A proline in a loop of the target, a DUF1579 domain-containing protein from Ktedonobacterales, was the landmark of this site, with framework and CDR side chains of the starting nanobody gathered around it.

Target sequence: MAYENNQDLSHDFDALIGSWKVVNRRKKKQYFFLPEQALGGKEEIEWDEFPARSRFEKQLEGRAVAEHWEGILPSGEKLLGYSVKAFEPTTQQWSIIWIDNRNLLDLRPVVGTFEAGVGTFFQVIETPDGQPLHLRLIWDEITATTVRWQQAFSFDGGEHWETNWVMNFTRE

Starting nanobody: QLQLVESGGGLVQAGGSMRLSCAASGTGNLIFMGWHRQAPGKQRELVAKIIGGKINYDDSVKGRFTISRDNTKNTVYLQMNSLKVEDTAVYYCAAITFDARDRNYWGQGTQVTVSS

That proline was target P128, flanked by T127 and the acidic D129. Nanobody positions are numbered sequentially, not by an antibody scheme. All structures and binding outcomes here are predictions, with no experimental measurements behind them.

## Mutant 1: I31G

Binder I31, in CDR1, rested against target F33, L133 and F153. With I31G applied, predicted binding was greatly reduced, and no reliable pose emerged. Glycine probably left this hydrophobic patch uncovered and loosened the loop.

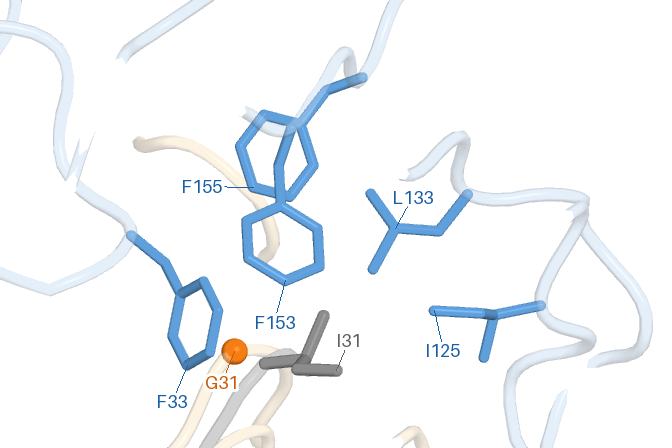
I31G beside target F33, L133 and F153, with the old side chain gray, the new residue orange and target residues blue. Dashes in these pictures mark polar contacts in a single prediction; the discussion ignores those that don't recur across predictions.

## Mutant 2: I31N, I51A, F98I

Besides I31, these swaps replaced CDR2 I51, which touched target F155, and CDR3 F98, which met target F32, F33, Q151 and F153. The combination appeared highly detrimental to modelled binding. The nanobody could not be placed with confidence, plausibly because it had lost nonpolar surface facing the target's aromatic rings, though no single swap could be blamed.

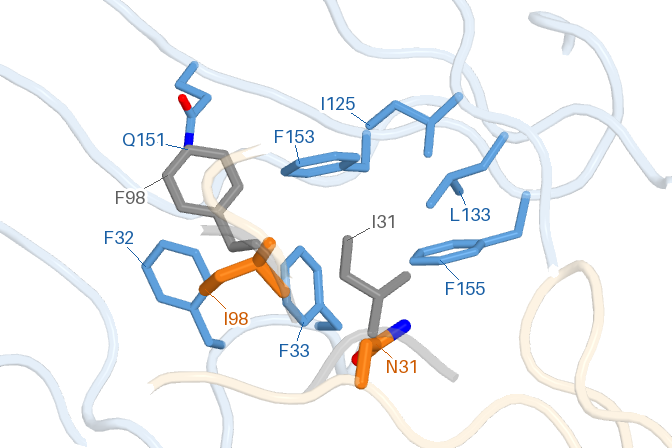
F98I and I31N laid onto the earlier pose, near target F32, F33, L133 and F153.

## Mutant 3: L30I

Binder L30, in CDR1, only grazed target F33. With L30I, the nanobody was predicted to bind far less avidly, and its pose became uncertain. So faint a contact did not explain this; a β-branched side chain may have disturbed the loop's shape.

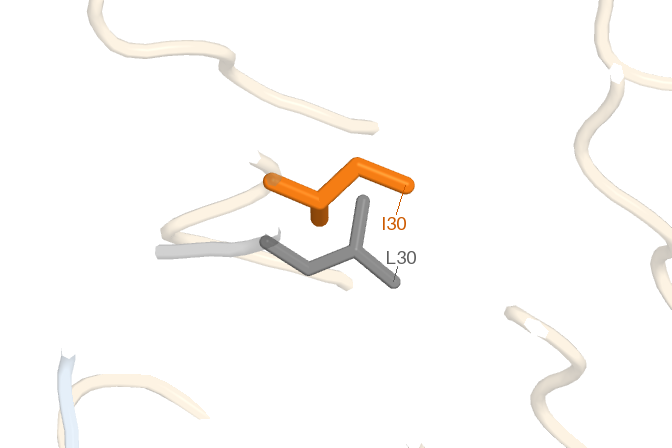
L30I, with no target residue close enough to be drawn.

## Mutant 4: I51L, F98L, N104W

Binder I51 and F98 lay against the target's phenylalanines, and CDR3 N104 touched target P128. With all three swaps applied, computed binding fell sharply. No dependable pose remained. Losing the ring at 98, crowding at 104 or reshaping 51 could each have contributed.

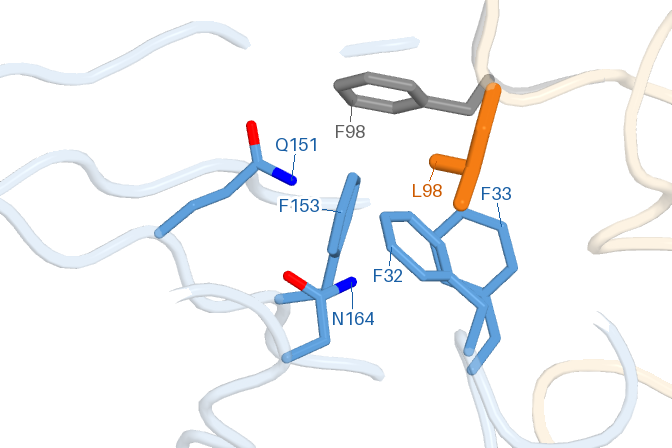
F98L laid onto the earlier pose, among target F32, F33, Q151 and F153.

## Mutant 5: D102P

Binder D102, in CDR3, formed a salt bridge with target R108 but also sat near the negative target D106. D102P appeared beneficial to predicted binding, and this mutant replaced the start as the running best.

The proline lay against target I125. Binder I31 also reached target F155, binder A100 met target W98, and binder N104 hydrogen-bonded to the backbone of target E126. Relief of repulsion, nonpolar contact and a stiffer loop probably outweighed the lost salt bridge.

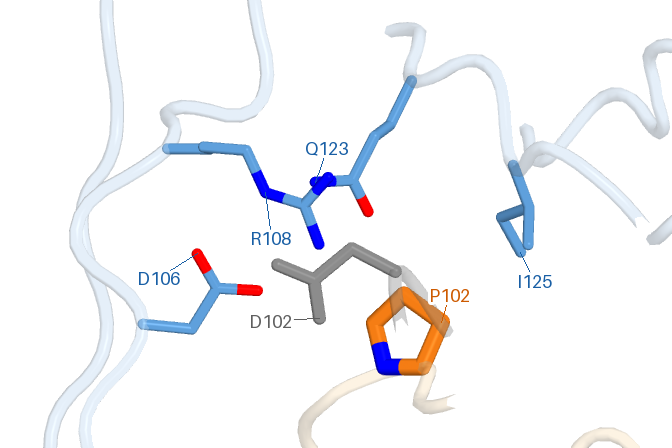
D102P near target D106, R108 and I125, with the old binder laid onto the new pose.

## Mutant 6: G26P

Binder G26, in CDR1, brushed target K29. With G26P, the nanobody was expected to bind much as before, and the swap was not kept. The proline made no lasting contact. Gains elsewhere, including a salt bridge from binder D99 to target R102, apparently brought no net advantage.

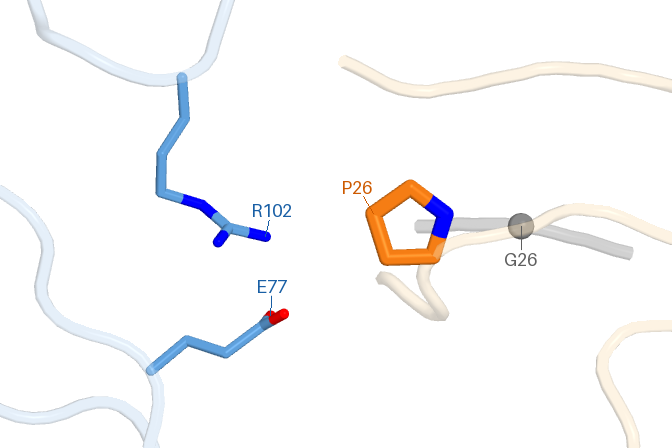
G26P with target E77 and R102.

## Mutant 7: N104Y

Binder N104 touched target P128 and hydrogen-bonded to the E126 backbone. N104Y appeared severely detrimental to computed binding, leaving no trustworthy pose. The larger ring may not have fitted against this target loop in the existing arrangement.

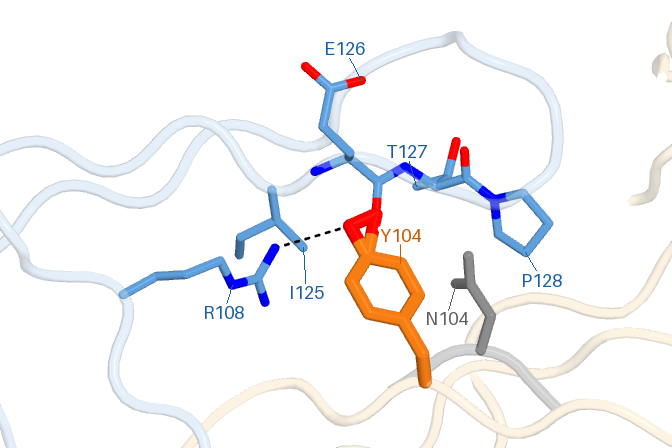
N104Y beside target E126, T127 and P128.

## Mutant 8: G53W, A94M, N104Y

Binder G53, in CDR2, skimmed target F33 and L34, while CDR3 A94 and N104 bordered target P128. With these swaps applied, predicted binding was reduced, and the running best stood.

The pose shifted. Binder W53 met target A38, D156 and H160, M94 and Y104 touched target P128, and Y104 kept the backbone hydrogen bond. Tyrosine could therefore fit at 104 in this setting, but the shift probably had a price: CDR1 lost contacts with target F32, F33 and P128.

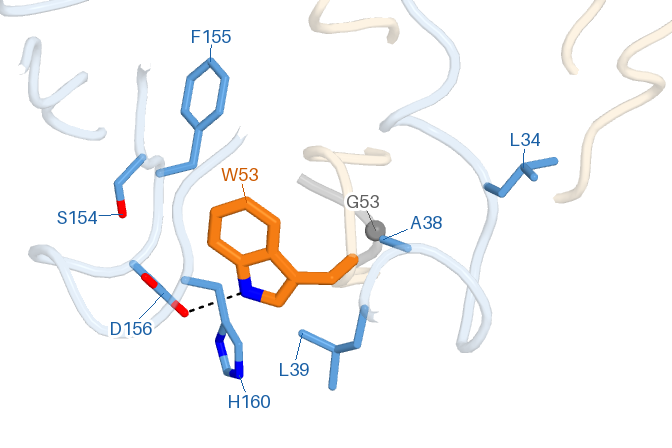
G53W near target A38, D156 and H160, with the old binder laid onto the new pose.

## Mutant 9: N29W, F32Y, F98Y

In CDR1, binder N29 touched target K29 and F32, and the binder's own F32 lay on target T127 and P128. Binder F98 met target F32, Q151 and F153. With the three swaps, the nanobody was predicted to bind more avidly and became the running best.

The old contacts survived. Binder W29 added target R26, Y32 hydrogen-bonded to target D129, and Y98 touched target F33 and hydrogen-bonded to Q151. Binder P102 gained target F153, while A100 left target W98. The tyrosines likely added polar contacts without sacrificing ring packing, and tryptophan suits long basic side chains, but the individual contributions were not separated.

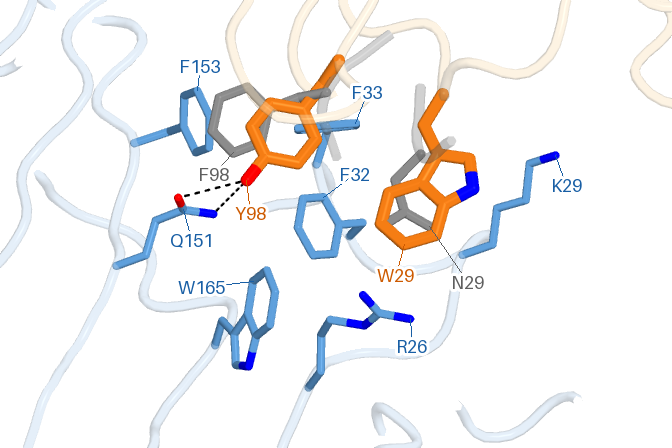
F98Y and N29W among target R26, K29, F32, Q151 and F153.

## Mutant 10: P102L

Binder P102 sat against target I125 and F153, with a backbone hydrogen bond to R108. P102L appeared detrimental to modelled binding and was dropped. Leucine kept that packing and added target L133, but the R108 bond disappeared, as did one from binder R103 to the target L105 backbone. Proline's hold on loop shape probably mattered more than extra hydrophobic surface.

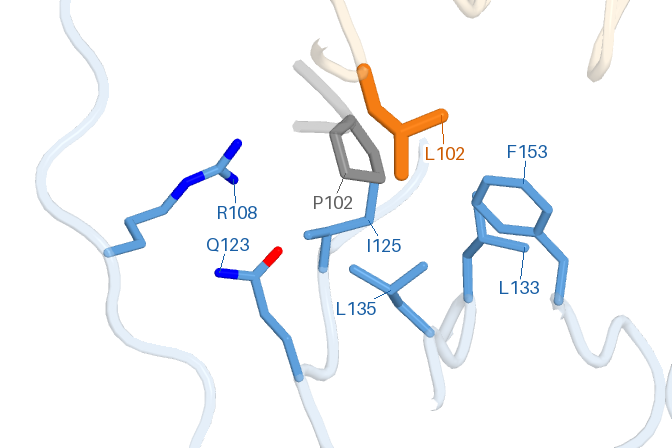
P102L near target R108, I125, L133 and F153.

## Mutant 11: A94L, D99T, A100L

In CDR3, A94 touched target P128, and D99 and A100 touched target N103. With these swaps applied, expected binding was much reduced.

Binder L100 reached target W98, but T99 scarcely met target N103 and L94 had no stable partner. Binder Y32 lost its packing against target P128 and D129, and P102 left target F153. A weaker grip on the proline loop was a plausible cause, though it could not be traced to one swap.

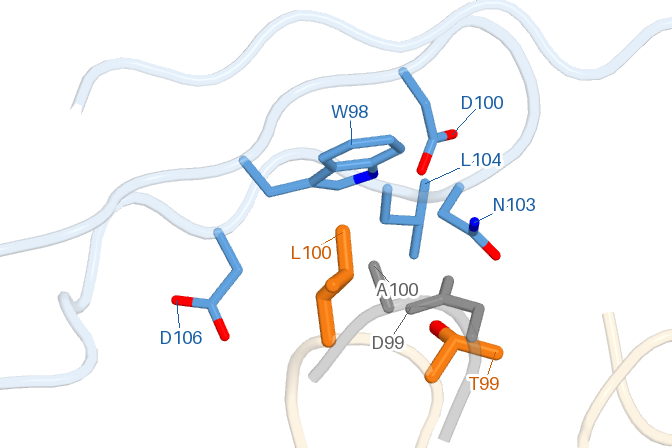
A100L and D99T near target W98, N103 and L104.

## Mutant 12: Y105F

Binder Y105, in CDR3, made marginal contact with target L104. With Y105F, the nanobody was predicted to bind about as before, and the running best stayed. Phenylalanine had no persistent contact, although binder D99 gained a salt bridge to target R26. The hydroxyl seemed to matter little in this background.

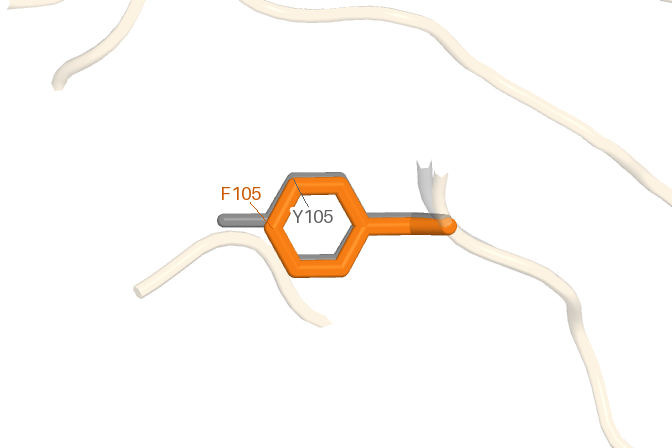
Y105F, with the old binder laid onto the new pose and no target residue near enough to draw.

## Mutant 13: K49R, I96E, P102L

Binder K49, in CDR2, formed a salt bridge with target D129. CDR3 I96 touched target T127, P128 and L133, and P102 lay on target I125 and F153. The trio appeared strongly detrimental to predicted binding, and no convincing pose formed. P102L had been unfavorable alone, and glutamate at 96 may have added the cost of burying a charge. The effect of K49R remained unknown.

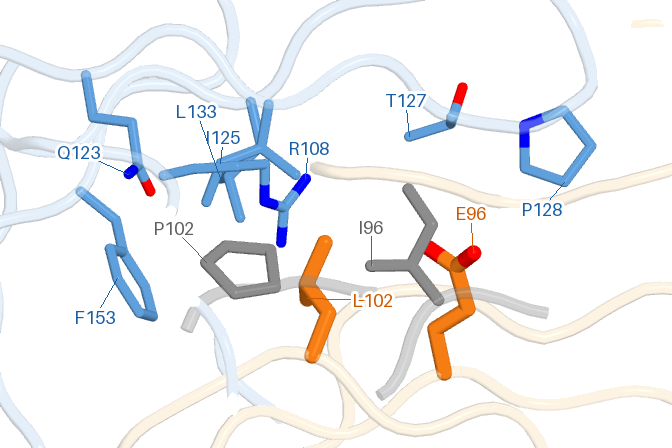
P102L and I96E near target I125, T127, P128 and L133.

## Mutant 14: Y32L

Binder Y32 covered target T127, P128 and D129, hydrogen-bonding to the last. With Y32L, the nanobody was expected to bind far less avidly. Leucine held no steady contact, and binder P102 lost its hold on target R108 and F153. Since phenylalanine had also packed here, the flat ring probably mattered, beyond any contribution from the hydroxyl.

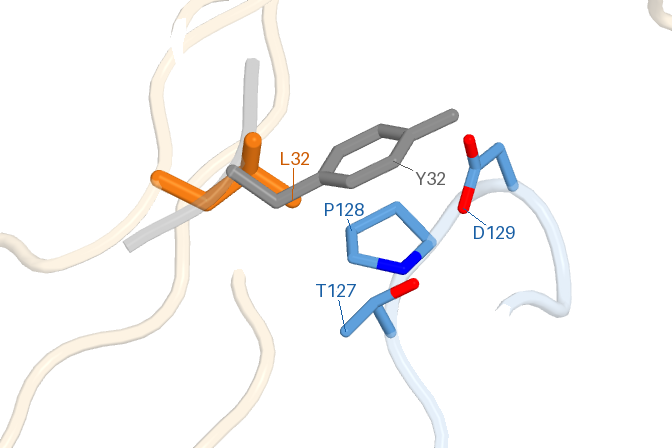
Y32L beside target T127, P128 and D129.

## Mutant 15: G28F

Binder G28, in CDR1, had no consistent contact with the target. With G28F applied, predicted binding was enhanced, giving a new running best.

The ring lay against target R102, possibly in a cation–π interaction. Neighboring binder T27 met target S75 and hydrogen-bonded to E77 and R102. This wider footprint seemingly outweighed the loss of binder I31's contact with target L133 and of the CDR3 hydrogen bonds to target R108 and L105.

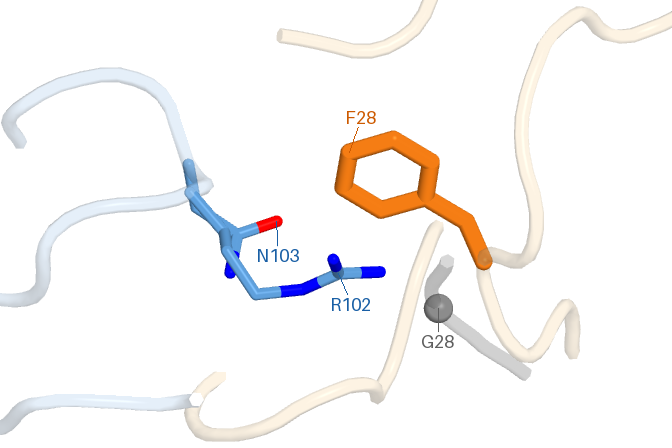
G28F near target R102 and N103, with the old binder laid onto the new pose.

## The resulting design

Mutant 15 ranked best overall, with predicted binding far better than the start's. It carried G28F, N29W, F32Y, F98Y and D102P.

Final nanobody: QLQLVESGGGLVQAGGSMRLSCAASGTFWLIYMGWHRQAPGKQRELVAKIIGGKINYDDSVKGRFTISRDNTKNTVYLQMNSLKVEDTAVYYCAAITYDARPRNYWGQGTQVTVSS

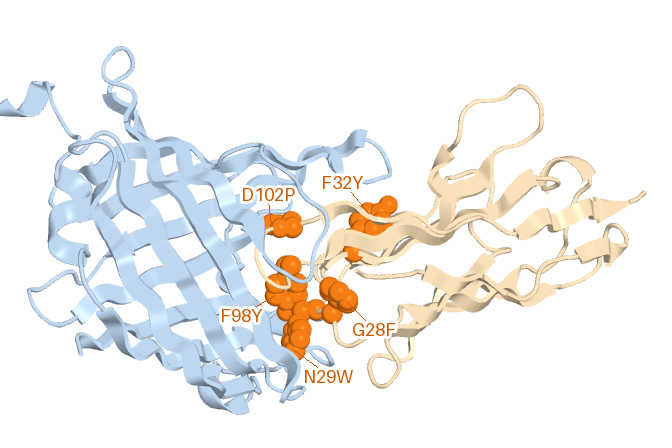
The whole final complex, with the target pale blue, the binder pale orange and side chains that differ from the start as orange spheres.

## What the predictions favored

The predictions favored a close grip on target T127, P128 and D129. On the binder, that meant an aromatic at 32, with tyrosine able to hydrogen-bond to target D129, a positive K49 for the salt bridge, and small A94, nonpolar I96 and compact, polar N104 around the proline, supported by framework H36, L46 and W106.

The target's hydrophobic surface at I125, F153 and F155 suited binder isoleucines at 31 and 51, an aromatic at 98 and proline at 102. Aromatics at binder 28 and 29 suited the basic target R102 and K29, although the swaps at 29 and 98 were only tested in combination.

The models argued against stripping the side chain from binder 31, isoleucine at 30, leucine at 32 or 102, and large rings at 104. On the weaker evidence of combined swaps, they also disfavored bulk at 94 and negative charge at 96.